The site on this target, a Dps DNA-binding ferritin-like protein from an uncultured Caudovirales phage, poses a mixed chemical problem. Its helices expose small hydrophobic side chains among lysines and arginines, next to a polar loop, so a binder has to cover greasy surface while accommodating charges and hydrogen-bonding groups. All structures and binding effects here are computed, and none has been measured.

Target sequence: MEQLQKAAKVAFASEFTFYLKAHFFHWNVEGINFQELHALFDTINSEVYSAIDPFAEKIRALGAYAPGSNSRFSVLSQINDETSVKPAEAMVAELLQDSDNMVKVLKRVYDMAEVAGEHGFSNFLAERMDAHRKHSWQLRATSK

The starting design, an 88-residue minibinder: QSKPEETIELLKELIKLLKKLPKEVEKAKKEMLKMARDIKKNVDNMSDDETLKAVAKIIQKVLPLEGIVPKEADKLLNQIFLIYVDAQ

The two are predicted to dock like this:
Amino acid sequence: MEQLQKAAKVAFASEFTFYLKAHFFHWNVEGINFQELHALFDTINSEVYSAIDPFAEKIRALGAYAPGSNSRFSVLSQINDETSVKPAEAMVAELLQDSDNMVKVLKRVYDMAEVAGEHGFSNFLAERMDAHRKHSWQLRATSK
Amino acid sequence: QSKPEETIELLKELIKLLKKLPKEVEKAKKEMLKMARDIKKNVDNMSDDETLKAVAKIIQKVLPLEGIVPKEADKLLNQIFLIYVDAQ
């Protein structure tokens, strides 16, 4: 149980970091494809944001406190915190890599939840993996 | 164990597992080993949070290796991820 709680916090912090990066890119994207990318990054950041509260509540249901500070997210996250505005193509490439990595982090936590018999939590994690697979598909198609 | 001893044991185990990474990812393996050895060398001058952030960066390089390494190495990647999780 303690290992699952710790892994859940890692995935949660990673989701929050991904959300913030996608939102940051939504605000700052430029170029000939602005309208499409602005809309795509808005769709992605909004979807991930909608999962933040439910994810925190799952951590609470496991018997742990949810992390809720920038400094804790920085230590816990497996998604790198981006501080630079970059060309639109680089934004797409970075979010794609991050979305693919989110699936991998979520999968490792999913396996732990299954071993622990936490099937409600593993179901939620599977939904998060599916959402990021869709994000990865759209980002990959956009990067071509 | 004291915090420094626990942190040193974590870094030793991380280095041990990183050495087992297959040749298919030799460039990434060398880079991650250098990062882990540099952290271990400087650990006495680092806070726990600074150490965990530095380890997190190594683990971030492990995630893309899934699907590149042979299937038999998937367990190794999971073991490396769990070192970071257990340190939290």

The binder meets the target mainly through its third and fourth helices.

## Design 1: position 56

Swapping alanine 56 to glycine, in helix 3, has a positive predicted effect. Ala56 only grazes target Val75, Ser77 and Gln78, whereas Gly56 makes a backbone hydrogen bond to Gln78. Binder Lys57 and Gln60 also gain hydrogen bonds to target Asn80, and binder Asp74 pairs with target Arg108. Removing the methyl probably lets the helix approach the target loop. This becomes the best design so far.

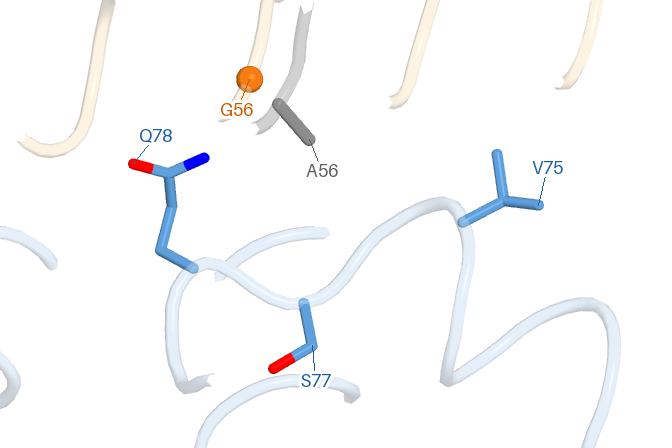
Alanine 56 to glycine by target Val75, Ser77 and Gln78, with the old side chain gray, the new one orange and target residues blue. Each close-up shows one of several predicted models, with close polar atoms joined by dashes; a bond that most other predictions lack is treated as absent in the text.

## Design 2: positions 60 and 74

Changing glutamine 60 to tyrosine and aspartate 74 to glutamate is expected to reduce affinity sharply. Tyr60 keeps the backbone hydrogen bond to target Gln78 but trades the one to Asn80 for packing. Glu74, in helix 4, loses the salt bridge to target Arg108 despite its unchanged charge. Either loss could be responsible.

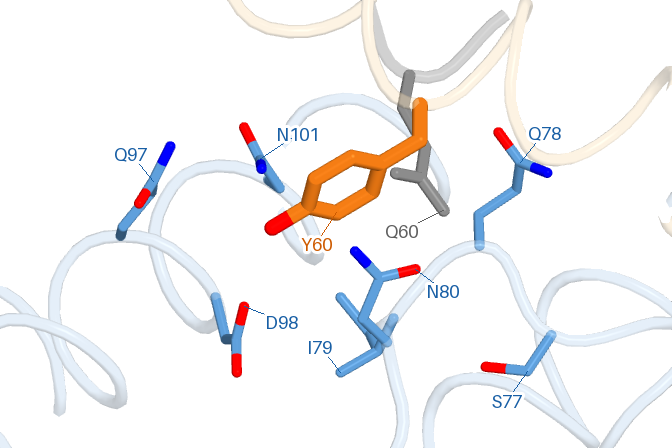
Glutamine 60 to tyrosine near target Gln78, Asn80 and Asn101.

## Design 3: positions 56 and 77

With glycine 56 to alanine and leucine 77 to alanine, the predicted effect is negative. Restoring the methyl removes the backbone bond to target Gln78, and binder Lys57 lets go of target Asn80, which fits design 1. Position 77 hardly reaches target Arg108 either way, though shrinking it might weaken the binder's own packing.

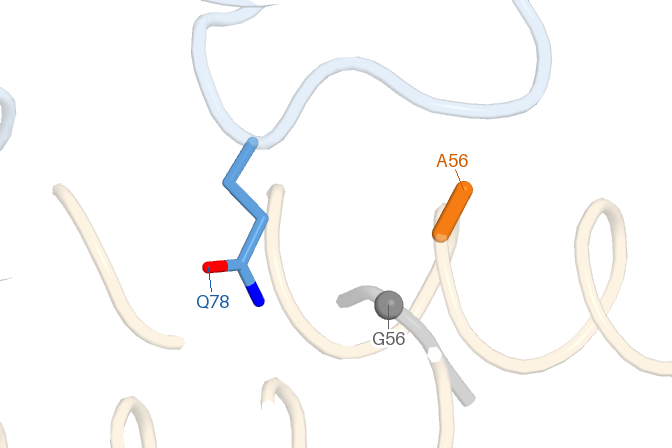
Glycine 56 to alanine beside target Gln78.

## Design 4: position 85

Valine 85 to tryptophan, in helix 4, is expected to reduce affinity. Val85 rests against target Gln3, Lys6 and Ala7. Trp85 keeps Ala7 but otherwise lies on Arg108, Val109 and Met112, with the binder in a different pose. The indole seems too large for the original fit.

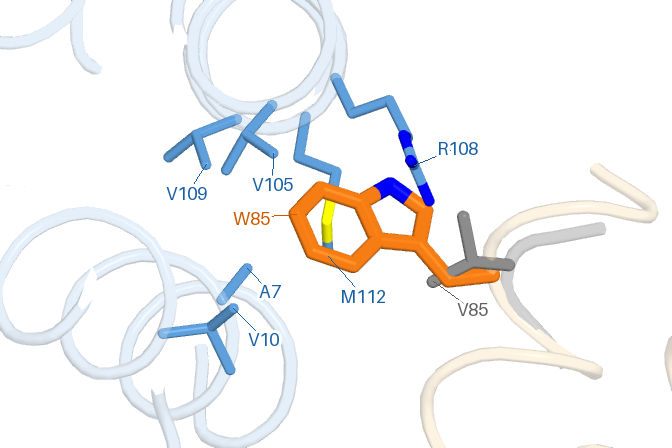
Valine 85 to tryptophan near target Ala7, Arg108, Val109 and Met112, with the old binder laid onto the new pose.

## Design 5: positions 60 and 66

Combining glutamine 60 to tyrosine with glutamate 66 to tyrosine has a strongly negative predicted effect. Gln60 had hydrogen-bonded to the target loop, and Glu66 had paired with target Lys107. The variant has no reliable placement, so new contacts cannot be read. Tyr60 is shared with design 2, making it a suspect, although it is never tested alone.

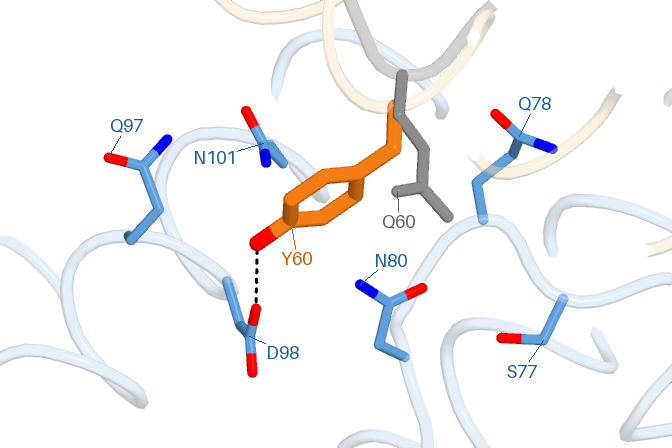
Glutamine 60 to tyrosine with target Gln78, Asn80 and Asn101.

## Design 6: positions 63 and 86

Leucine 63 to proline plus aspartate 86 to glutamate is expected to reduce affinity greatly. Leu63 covers target Gln78, Lys104 and Val105, while Pro63 merely brushes Lys104. Glu86 retains the hydrogen bond to target Gln3. Proline is the likelier cause, since it gives up packing and can distort helix 3.

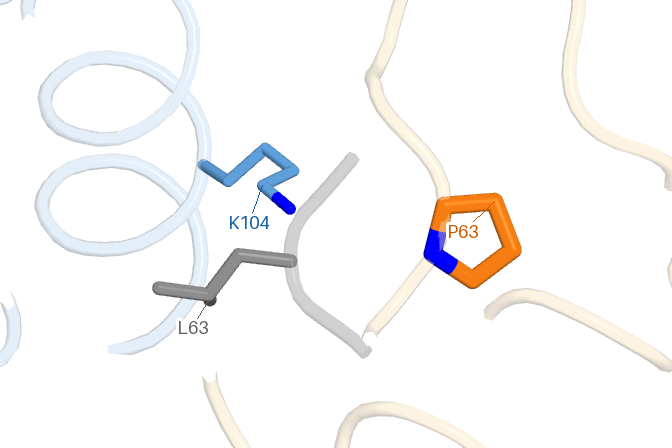
Leucine 63 to proline by target Lys104, with the old binder laid onto the new pose.

## Design 7: position 77

For leucine 77 to proline, the predicted effect is negative. Both residues make only glancing contact with target Arg108, but nearby binder Asp74 loses its salt bridge to that arginine. The cost is probably indirect, through a disturbed helix 4 or lost internal packing.

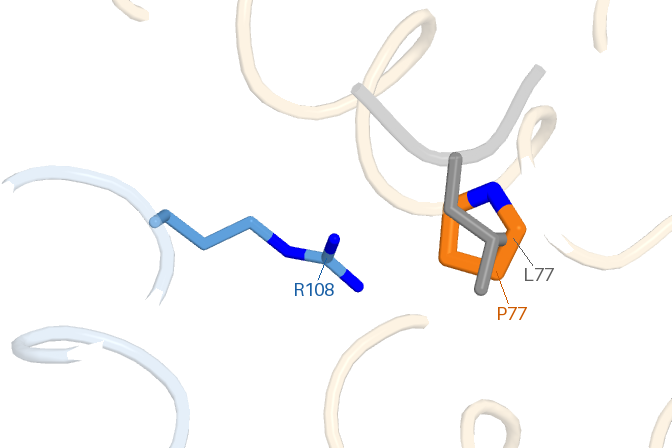
Leucine 77 to proline near target Arg108.

## Design 8: positions 60 and 63

Glutamine 60 to asparagine with leucine 63 to phenylalanine has a large negative predicted effect. The shorter Asn60 hydrogen-bonds to the backbone of target Gln78, but target Asn80 loses its bonds to binder positions 57 and 60. Phe63 keeps leucine's packing partners and adds a backbone bond to target Lys104. Lost reach at 60 and extra bulk at 63 are both plausible causes.

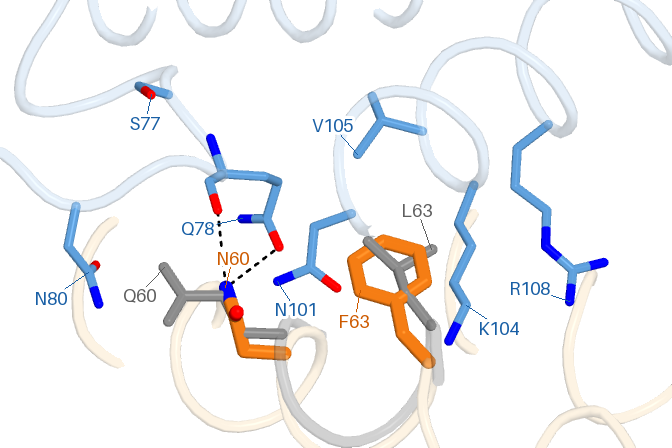
Glutamine 60 to asparagine and leucine 63 to phenylalanine among target Gln78, Asn80, Lys104 and Val105.

## Design 9: positions 59 and 66

Isoleucine 59 to valine and glutamate 66 to glutamine together leave predicted affinity about the same. Val59 still leans on target Gln78. Gln66 gives up the salt bridge to target Lys107, but packs against Lys104 and Arg108 and hydrogen-bonds to the latter, which may compensate. Neither swap is kept.

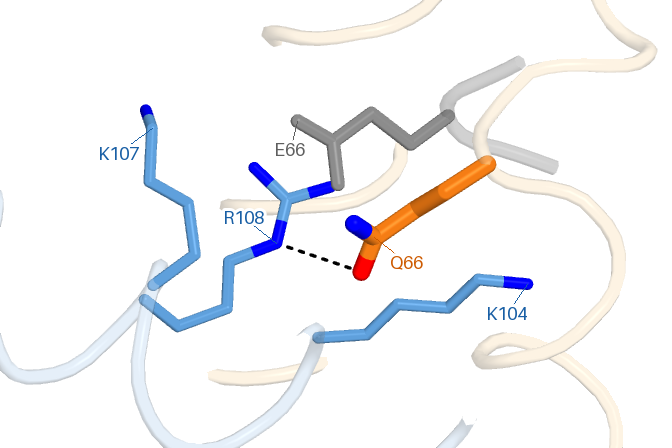
Glutamate 66 to glutamine near target Lys104, Lys107 and Arg108.

## Design 10: positions 82 and 85

Swapping leucine 82 to isoleucine and valine 85 to isoleucine is expected to enhance affinity. The partners are unchanged: target Met112 for position 82, and Gln3, Lys6 and Ala7 for 85. Binder Tyr84 gains a hydrogen bond to target Gln78 and loses one to the Val75 backbone. A snugger hydrophobic fit is plausible, but neither swap can be credited alone. Both carry forward.

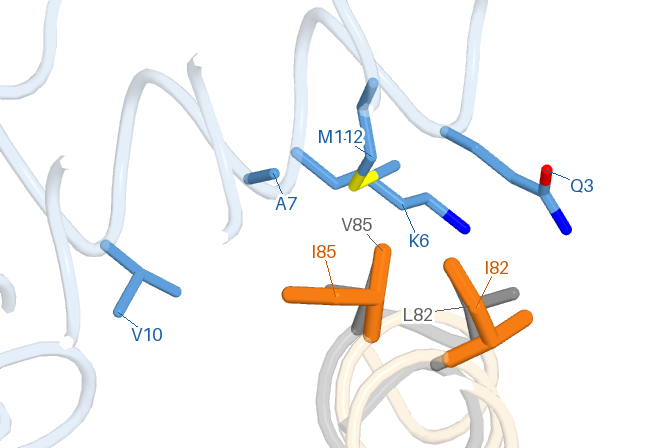
Leucine 82 to isoleucine and valine 85 to isoleucine with target Gln3, Lys6, Ala7 and Met112.

## Design 11: position 66, aspartate

The predicted effect of glutamate 66 to aspartate is negative. Glu66 packs against target Lys107 and forms a salt bridge with it, while Asp66 only skims Lys104 and Arg108. The charge survives, so shorter reach or aspartate's poorer helix propensity may be the problem.

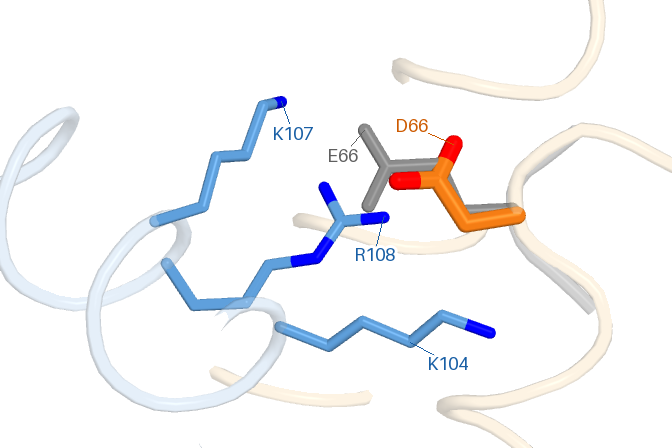
Glutamate 66 to aspartate by target Lys104, Lys107 and Arg108.

## Design 12: position 66, leucine

Glutamate 66 to leucine has an essentially neutral predicted effect. The salt bridge to target Lys107 gives way to packing on Lys104 as the pose shifts. Binder Asp74 pairs with that lysine, while hydrogen bonds to the target loop are lost. Charge at 66 appears dispensable if the side chain finds other contacts. Glu66 stays.

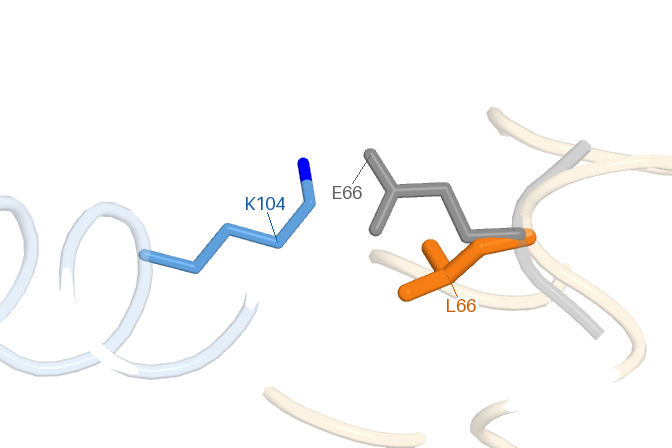
Glutamate 66 to leucine at target Lys104, with the old binder laid onto the new pose.

## Design 13: position 86

Aspartate 86 to methionine, late in helix 4, is expected to enhance affinity. Asp86 hydrogen-bonds to target Gln3, which Met86 scarcely touches, so local contacts do not explain the gain. Elsewhere, binder Gln60 packs on target Asn80 and binder Leu63 on target Gln97 and Asn101, while binder Lys53, Gly56 and Lys57 lose hydrogen bonds. Methionine may simply suit the helix better. This is now the best design so far.

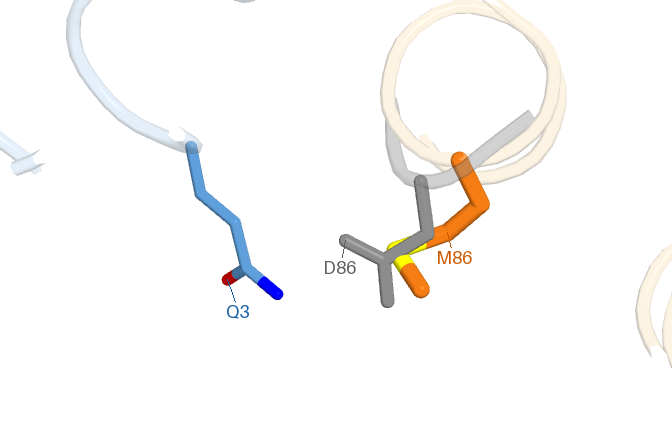
Aspartate 86 to methionine beside target Gln3.

## Design 14: positions 63 and 78

Pairing leucine 63 to phenylalanine with asparagine 78 to alanine gives a negative predicted effect. Phe63 contacts target Gln97 and Asn101, just as leucine does. Binder Ala78, in helix 4, loses asparagine's hydrogen bond and packing with target Arg108. That is the visible cost, though Phe63 also appears in design 8 and may contribute.

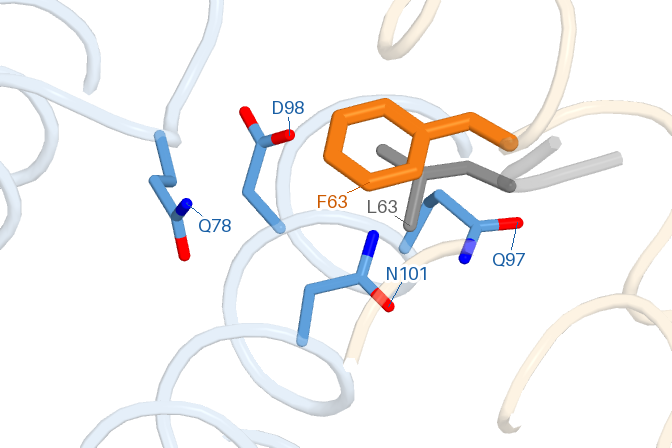
Leucine 63 to phenylalanine near target Gln78, Gln97 and Asn101.

## Design 15: position 59

Isoleucine 59 to lysine is expected to reduce affinity severely. Ile59 packs against target Gln78, and with lysine the complex has no dependable arrangement. Since valine is tolerated in design 9, the likely trouble is a long, charged side chain in a spot suited to a compact hydrophobic one.

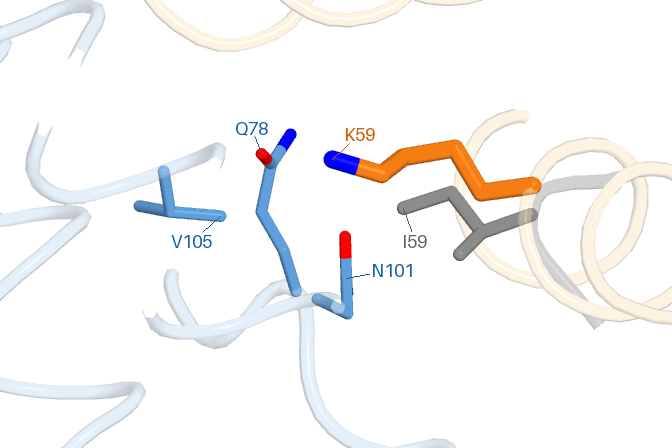
Isoleucine 59 to lysine near target Gln78, Asn101 and Val105, with the variant laid onto the earlier design's pose.

## Design 16: position 9

Glutamate 9 to lysine makes no appreciable difference to predicted affinity. Neither side chain has a lasting target contact from this helix 1 position, which probably explains why reversing the charge is tolerated. The swap is not kept.

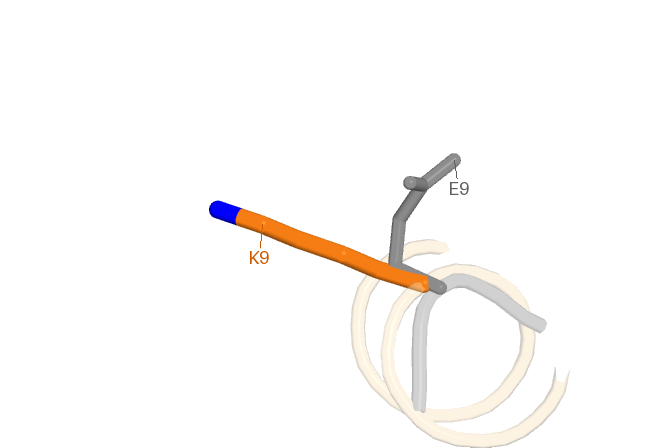
Glutamate 9 to lysine, with no target residue close enough to draw.

## Design 17: positions 66 and 82

With glutamate 66 to glutamine and isoleucine 82 to aspartate, the predicted effect is negative. Glu66's salt bridge, now with target Lys104, becomes a backbone hydrogen bond. Ile82 no longer has a steady target contact, and Asp82 gains a salt bridge to target Arg108, while binder Asp49 loses its own to target Arg72. Gln66 is tolerated in design 9, so suspicion falls on Asp82, whose new ion pair may not repay desolvation or lost helix stability.

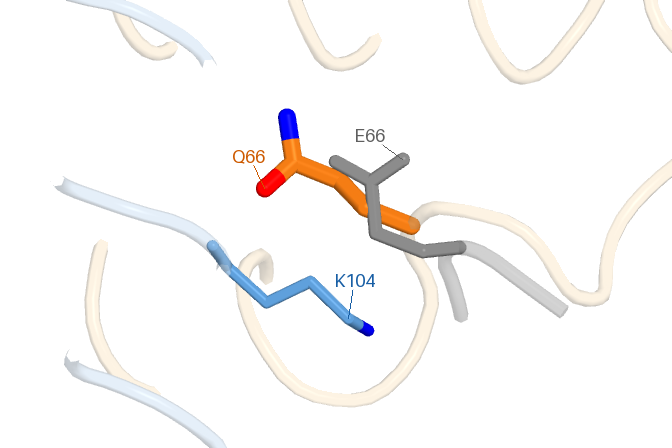
Glutamate 66 to glutamine by target Lys104, with the old binder laid onto the new pose.

## Design 18: position 84

Tyrosine 84 to isoleucine has a strongly negative predicted effect. The helix 4 tyrosine spans target Val10, Leu76 and Gln78, whereas isoleucine only just reaches Val10 and Leu76. Binder Asp74 also loses its salt bridge to target Arg108. Hydrophobicity alone seems insufficient without the ring's reach and breadth.

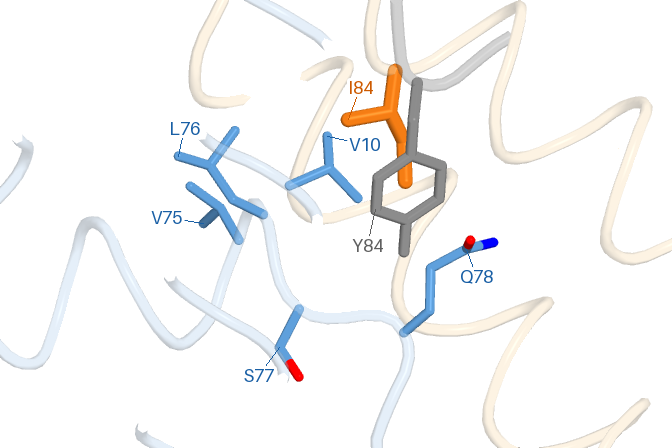
Tyrosine 84 to isoleucine among target Val10, Leu76 and Gln78.

## The final design

Design 13 is the best overall, carrying Gly56, Ile82, Ile85 and Met86. It is expected to bind far better than the start, and its interface is confidently modelled.

Final sequence: QSKPEETIELLKELIKLLKKLPKEVEKAKKEMLKMARDIKKNVDNMSDDETLKAVGKIIQKVLPLEGIVPKEADKLLNQIFIIYIMAQ

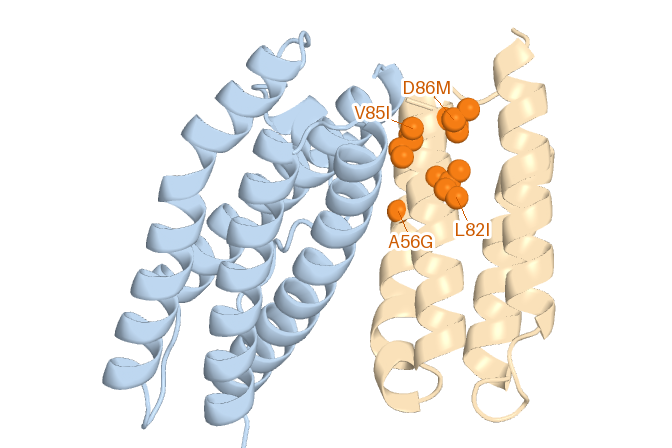
The final complex, with the target pale blue, the binder pale orange and side chains that differ from the start as orange spheres.

## What this target wants

The predictions favor a hydrophobic face on helix 4, with a broad aromatic at binder position 84 over target Val10, Leu76 and Gln78, and a medium-sized branched residue at 85 against target Gln3, Ala7 and Met112. Binder Phe81 also packs here, on target Ala7, Val10, Arg108 and Val109, but is never varied. Isoleucine at 82 and methionine at 86 belong to improved designs despite little direct contact in the final model.

Along helix 3, they favor glycine at 56, a compact hydrophobic residue at 59, glutamine at 60 beside the target loop and leucine at 63. The evidence for the last two comes only from paired swaps.

Around the target's basic residues, the modelled preference is to keep binder Asp74 and Asn78 facing Arg108. Position 66 accepts glutamate or leucine and, in one pairing, glutamine, but fares worse with aspartate.

The predictions argue against proline within the contacting helices, lysine at 59, tryptophan at 85 and a smaller aliphatic residue at 84. They also caution against judging a swap by a single polar bond, since a design that gains a salt bridge at 82 falls back and one that loses a hydrogen bond at 86 improves.